# Fitting a helical minibinder to a CBS domain protein

The target, a CBS domain-containing protein from Methylophaga, offers a largely hydrophobic helical surface bordered by polar and charged side chains. A binder has to cover the greasy part without stranding a polar group away from water. Our 75-residue minibinder approaches it mainly with helices 1 and 2.

All structures and outcomes here come from computation, and no affinity has been measured.

Target sequence: MTERIITLSVTEWLQKHPAMLVSVSPDTDILDIVRAMLAHESRDAYVIENGRVRGHLSFNKLVNHLFSHDRPVHSHRQLFARVSAATAEELMDPHFAYCREDEQINQILHRQLQCDVSDLVVLATDNTPIGVIKLTEVVRESLQ

Starting binder: MEKKERLRNFFYFFSYIYRKLSDEKEKEQLFIFSIDYVKDNFGIPEAEVAIVLFFLISGGDIDDAIELLEKYFEN

Backbone model:
């Protein structure tokens, strides 16, 4: 029963399960990154410049990056200063995971379930973003 | 950085973002994101996190919120 979902191409999956590609520019500040994530109910966003993906942002990594070093925040003023100074380009992971249109869902599941269950951006051969695969949806459909 | 201080930083961040939001759906999503973040990074059960976040948006003091969760931190 799950065999049919496993053999779908990425293209066929996207046609049946469209998902919003949440994108921000490199100079987008933290507040607007978070608002974009919240507005689209996505913990993932992609930094796009000139039609190409430069990096990936996740809510967890974004928060951890802001507070991973250094001095504790003792006031709203200190928090505001940090939040105001950081941009998407500074916070992004430039080594993001992706897949191609012609891959099959089983190839992606095999590869990604060994790491974590997260979203994957779909890149065309010229590395422009086409869409997003939500791996939790793939897993959910596979268990039916 | 100490676990307790990391959580204090997150509560400041949560309160800051929450005050900047005007859309109720975005506020609701912030709650969901925040519950998951605290549970995953501090091992605090979802129900307790939800109660403490609700305390914060109702005007509760961040130091009191940390105190409510004291049992999750090393002495």
């Amino acid at each position: 029963m799950t065999e049919r979902i496993i053999t779908l191409s990425v293209t066929e999956w996207l046609q049946k399960h469209p998902a919003m590609l949440v994108s921000v520019s490199p100079d987008t500040d933290i507040l607007d990154i978070v608002r974009a994530m919240l507005a689209h109910e996505s913990r993932d966003a992609y930094v796009i410049e000139n039609g190409r993906v430069r990096g990936h942002l996740s809510f967890n990594k974004l928060v951890n990056h802001l507070f991973s070093h250094d001095r504790p925040v003792h006031s709203h003023r200190q928090l505001f200063a940090r939040v105001s100074a950081a941009t998407a380009e500074e916070l992004m992971d430039p080594h993001f995971a992706y897949c191609r249109e012609d891959e099959q869902i089983n190839q992606i599941l095999h590869r990604q379930l060994q790491c974590d269950v997260s979203d994957l951006v779909v890149l065309a051969t010229d590395n422009t973003p086409i869409g997003v695969i939500k791996l939790t949806e793939v897993v959910r459909e596979s268990l039916q | 950085m100490e676990k307790k201080e990391r959580l204090r930083n997150f509560f400041y961040f949560f309160s800051y973002i929450y005050r900047k939001l005007s859309d109720e759906k975005e506020k609701e999503q912030l709650f969901i994101f925040s519950i998951d973040y605290v549970k995953d990074n501090f091992g605090i059960p979802e129900a307790e996190v939800a109660i403490v976040l609700f305390f914060l948006i109702s005007g509760g003091d961040i130091d009191d919120a940390i105190e409510l969760l004291e049992k999750y931190f090393e002495n």

Each variant changes the binder and is compared with the template, the best design so far.

## The middle of helix 2 and its surroundings

Variant 1 combines M1V, K20F and F33D. Binder M1 grazes the target, K20 meets target L31, and F33 nestles among target M37, L38, S42, R43 and F59. What is the predicted consequence for binding?

Result: Decline, and a large one. No reliable complex emerges. Burying a carboxylate in place of a ring is probably costly, though the other changes may contribute.

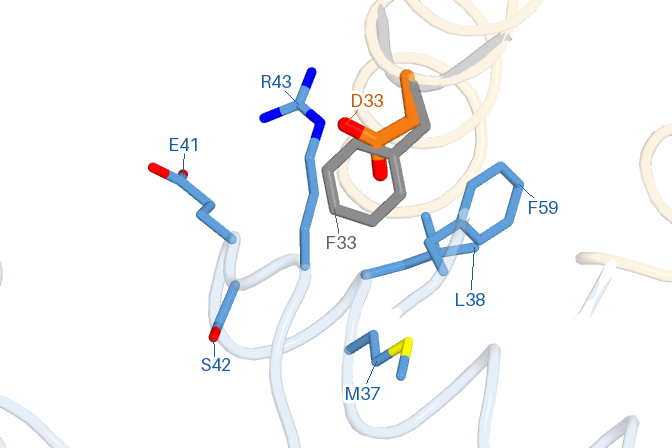
F33D laid onto the template's pose near target M37, L38, R43 and F59, with the old side chain gray, the new one orange and target residues blue. Here and below, any dashes link polar atoms that lie close in one sampled model; the text counts only contacts that most of the models share.

Variant 2 carries N9S, K20E, E26R and F33G. Binder N9 touches target F67 and hydrogen-bonds to the V73 backbone, E26 leans on target L38, and K20 and F33 sit as before. Which direction does predicted binding move?

Result: Sharply downward, with no dependable placement. Glycine likely leaves a cavity and loosens the helix, but two charge reversals cloud the explanation.

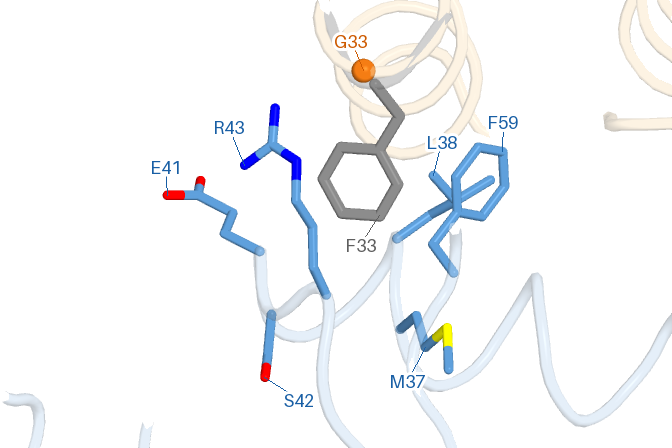
F33G laid onto the template's pose, beside target M37, L38, R43 and F59.

Variant 3 brings F10L, Y12R, L21Y and F33Y. Binder F10 rests on target F59 and V63, Y12 on H76, and L21 on R35 and L38; F33 fills its pocket. How is the modelled interaction altered?

Result: It is greatly diminished, and the binder's position is uncertain. Four contacting side chains change together, so none can be singled out.

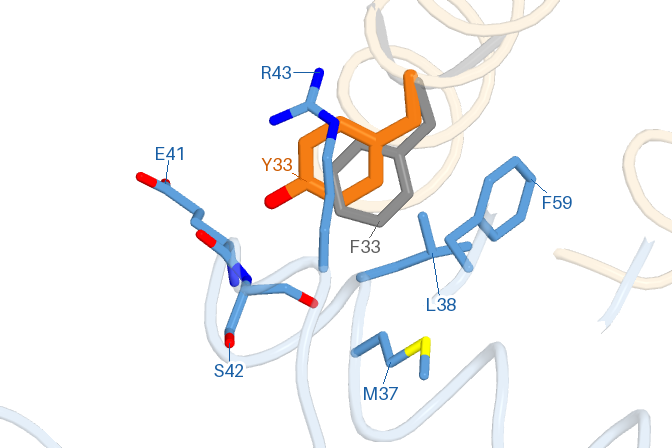
F33Y laid onto the template's pose, among target M37, L38, S42 and F59.

Variant 4 joins F33Y to L21P, Y37H and D40V. Besides the pocket ring and L21, this replaces binder Y37, which lies against target N60 and V63 and hydrogen-bonds to N64, and D40, which has no regular partner. What verdict describes the expected effect on binding?

Result: Decline, again large and without a trustworthy structure. Histidine may fall short of target N64, and proline may distort the loop between the helices.

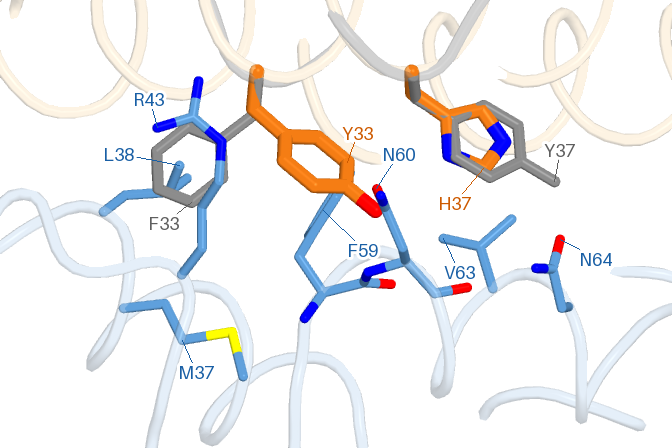
F33Y and Y37H laid onto the template's pose, near target L38, F59, N60 and N64.

## Along both helices

Variant 5 makes E5D, Y16F, E26K and Y37F. Binder E5 skims target P72, Y16 covers L79, F80 and V83, E26 touches L38, and Y37 bonds to N64. Which way does computed binding go?

Result: Far downward, with no credible complex. Phenylalanine cannot make the hydrogen bond to target N64, a plausible cost alongside the charge reversal at binder position 26.

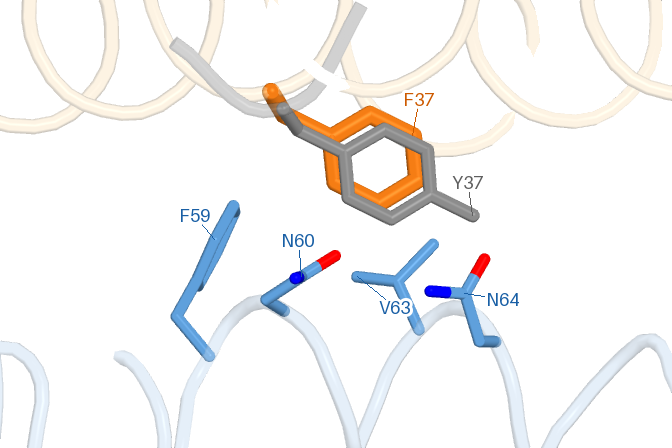
Y37F beside target F59, N60, V63 and N64.

Variant 6 has N9H, Y16K and E26I. The original residues engage target F67 and V73, the L79/F80/V83 patch, and L38, respectively. What happens to the predicted interaction?

Result: It is much diminished. Binder H9 shifts to target H76 and L79, losing the backbone hydrogen bond, and K16 retains only F80. Binder I26 adds target A39 and Y12 gains F80, but F13 leaves F59 and L21 leaves L38. Thinner hydrophobic coverage is a likely cause.

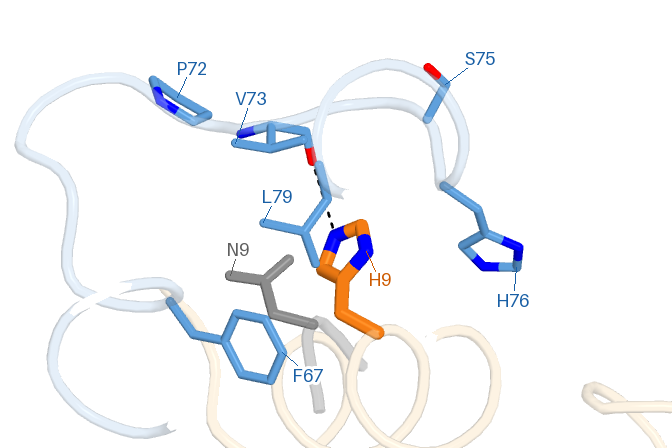
N9H among target F67, V73, H76 and L79.

## Helix 2 and the target's 41–43 loop

Variant 7 combines Q29M, F33A and D36E. Binder Q29 touches target L38 and E41, F33 occupies the neighboring pocket, and D36 forms a salt bridge with R43. What is the modelled consequence for binding?

Result: Decline, a steep one. Binder M29 and E36 keep their predecessors' partners, and L30 gains target F59, but A33 reaches only R43 and F59. The underfilled pocket is the leading suspect.

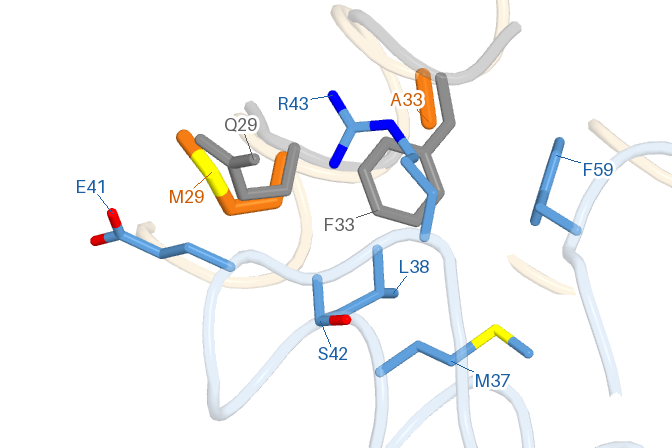
F33A and Q29M beside target M37, L38, E41, R43 and F59.

Variant 8 carries E26R, I32Y and F33Y. Binder E26 contacts target L38, I32 just brushes R43, and F33 sits between those target residues. Where does predicted binding head?

Result: Steeply downward, with no settled arrangement. Every variant containing F33Y has fared badly, perhaps because the pocket cannot satisfy a hydroxyl, though that change never appears alone.

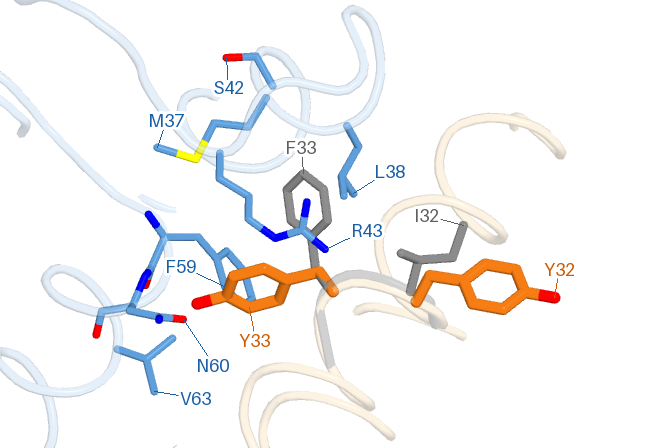
F33Y and I32Y laid onto the template's pose, near target M37, L38, R43 and F59.

## The edges of the interface

Variant 9 makes K20R, K25R and D40E. Binder K20 lies against target L31, while K25 and D40 have no consistent partners. How does the computed interaction respond?

Result: It is enhanced, and this variant becomes the template. Binder R20 keeps target L31, R25 grazes E41, and E40 hydrogen-bonds to N60. Glutamate's extra reach may help, although the three changes share the credit.

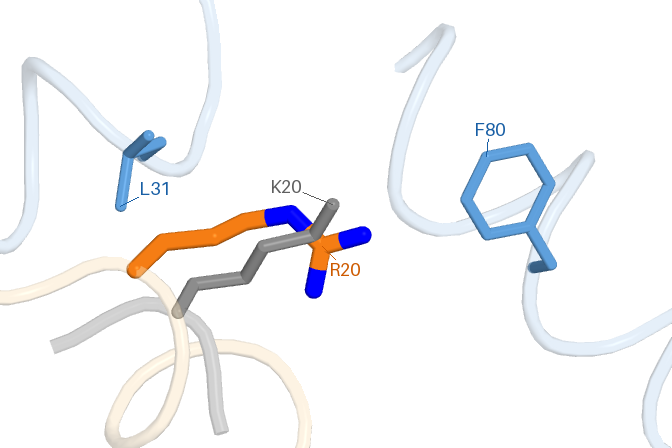
K20R beside target L31 and F80.

Variant 10 brings M1Y, Y12I and E26Q. In the new template, binder M1 skims target F67, Y12 covers H76, L79 and F80, and E26 touches L38 while forming a salt bridge with R35. Which word sums up the predicted effect on binding?

Result: Decline, by a wide margin. Binder Y1 makes no lasting contact, I12 misses target F80, Q26 loses the salt bridge, and F33 slips from M37. Both lost coverage and lost charge could matter.

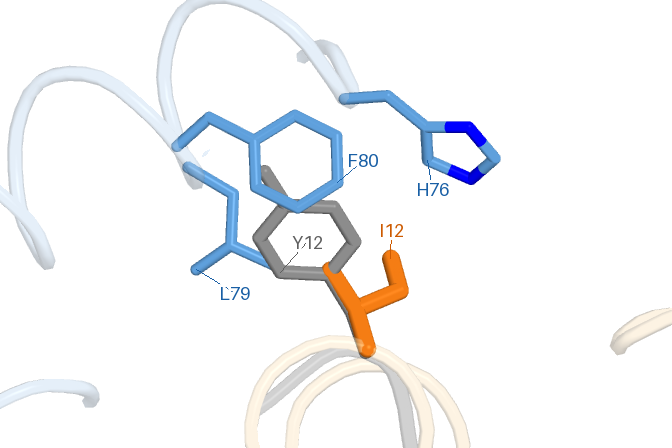
Y12I beside target H76, L79 and F80.

## The pocket beside target L38

Variant 11 has Q29E, I32K, F33W and V49I. Binder Q29 meets target L38 and E41, I32 brushes R43, and F33 holds the pocket; V49, in helix 3, has no steady partner. Which direction does modelled binding take?

Result: Upward, and this becomes the template. Binder W33 keeps all of phenylalanine's partners and adds target E41. Binder E29 still touches L38 but sits near the like-charged E41, while K32 and I49 add no contacts. The broader ring may help, but its contribution is not isolated.

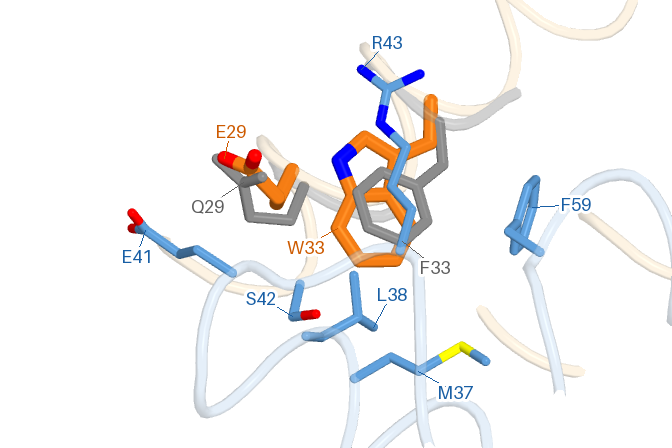
F33W and Q29E among target M37, L38, E41, R43 and F59.

Variant 12 combines R8E, N9H, E26L and W33R. Binder R8 has no regular partner, N9 touches target F67, E26 touches L38, and W33 spans the pocket. How is the predicted interaction affected?

Result: It is severely diminished. Binder R33 hydrogen-bonds to the target S42 backbone but loses M37 and E41 and approaches the positive R43. Binder L21 also leaves L38. Repulsion and poorer filling probably outweigh the new contacts of binder E8, H9 and L26 with target H76, L79 and A39.

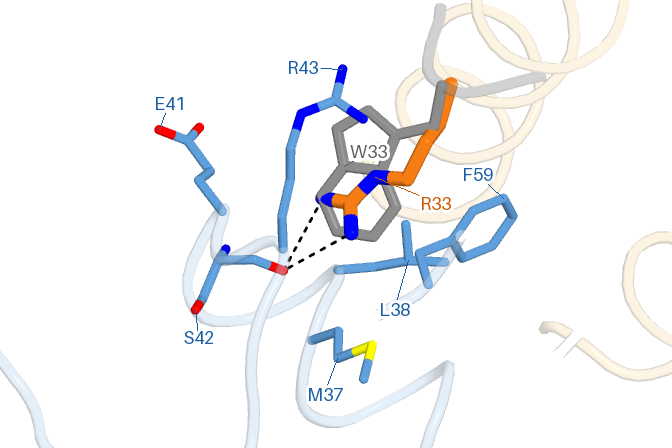
W33R among target M37, L38, S42, R43 and F59.

Variant 13 carries R8E, W33F and V52A. Of the binder residues replaced, only W33, in the pocket, contacts the target steadily. What is the expected consequence for binding?

Result: None, or nearly so, and the template stays. Binder F33 gives up only target E41, while E26 regains its salt bridge with R35. Either ring seems to serve, so tryptophan alone may not explain the earlier gain.

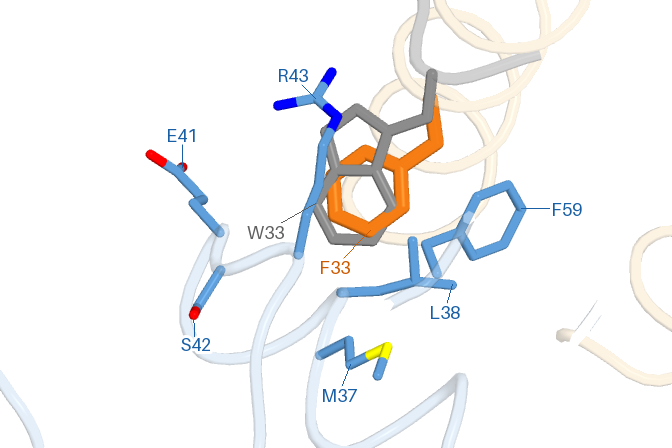
W33F among target M37, L38, E41, R43 and F59.

## The surface around target F59

Variant 14 makes F13Y, L30A, W33F and Y37K. Binder F13 is surrounded by target I30, F59, L62, V63, L66 and F67. Binder L30 bridges target L38 and F59, W33 fills the pocket, and Y37 bonds to N64. Which way does predicted binding shift?

Result: Far downward, with no convincing complex. Since W33F was tolerated before, suspicion falls on a buried hydroxyl at 13, a gap at 30 or the lost ring at 37.

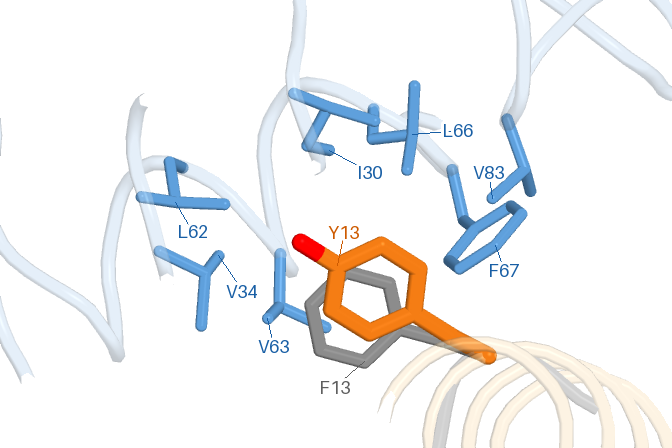
F13Y laid onto the template's pose, among target I30, L62, V63, L66 and F67.

Variant 15 brings E2D, E5M and L30K. Binder E2 and E5 only graze target H69 and V73, while L30 lies against L38 and F59. What becomes of the modelled interaction?

Result: It is greatly diminished, and the binder cannot be reliably placed. The likeliest reason is lysine's charge entering a hydrophobic seam.

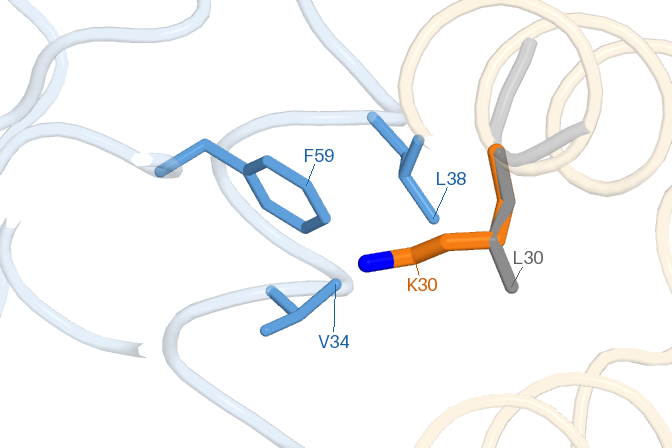
L30K laid onto the template's pose, beside target V34, L38 and F59.

## Outlying positions and their neighbors

Variant 16 has L7F, W33F, E40D and V52A. Binder L7 and V52 lack steady target contacts, W33 sits in the pocket, and E40 now just reaches target N60. What verdict gives the computed effect on binding?

Result: Decline. Binder F33 loses target E41, D40 no longer reaches N60, and Y12 loses F80 and V83. Variant 13 tolerated W33F and V52A, which points toward L7F or E40D, though it also carried R8E.

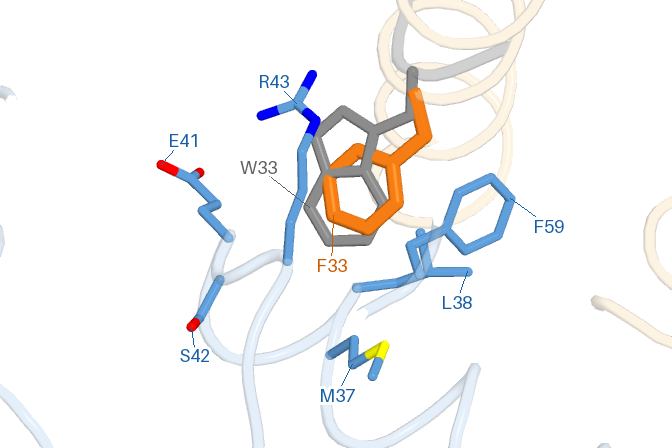
W33F beside target M37, L38, S42, R43 and F59.

Variant 17 combines E5R, R8K and E26N. Binder E5 skims target V73, R8 has no consistent partner, and E26 rests against L38. Which direction does predicted binding move?

Result: Sharply downward. The contacts are essentially unchanged and do not explain it. Losing negative charge near target R35 is one possibility, since every variant replacing binder E26 fares badly, though always with other changes.

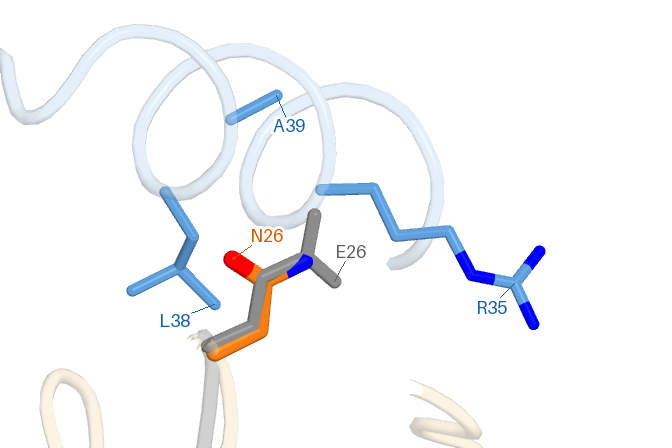
E26N near target R35, L38 and A39.

## What this target wants

The best design is variant 11, carrying K20R, K25R, Q29E, I32K, F33W, D40E and V49I. Its interface is confidently modelled, and its predicted binding is far better than the starting binder's.

Final binder: MEKKERLRNFFYFFSYIYRRLSDEREKEELFKWSIDYVKENFGIPEAEIAIVLFFLISGGDIDDAIELLEKYFEN

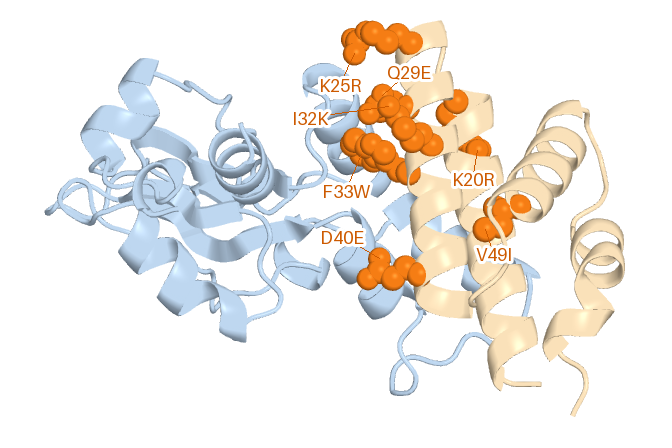
The whole final complex, with the target pale blue, the binder pale orange and side chains that differ from the start as orange spheres.

On helix 1, the predictions favor keeping binder F10 and F13 against the hydrophobic surface around target F59 and V63, and Y12 and Y16 over F80 and V83. Binder I17 and R20 cover target L31, and L21, in the following loop, meets L38.

On helix 2, they favor leucine at 30, tryptophan or phenylalanine at 33, and tyrosine at 37 to bond with target N64. Around that core, they favor binder E26 near target R35, an acid at 36 facing R43, and glutamate at 40 reaching toward N60.

They disfavor small or charged residues at binder positions 30 and 33, added hydroxyls at 13 and 33, and replacing E26 or Y37. Because every variant bundles several changes, these preferences remain inferences.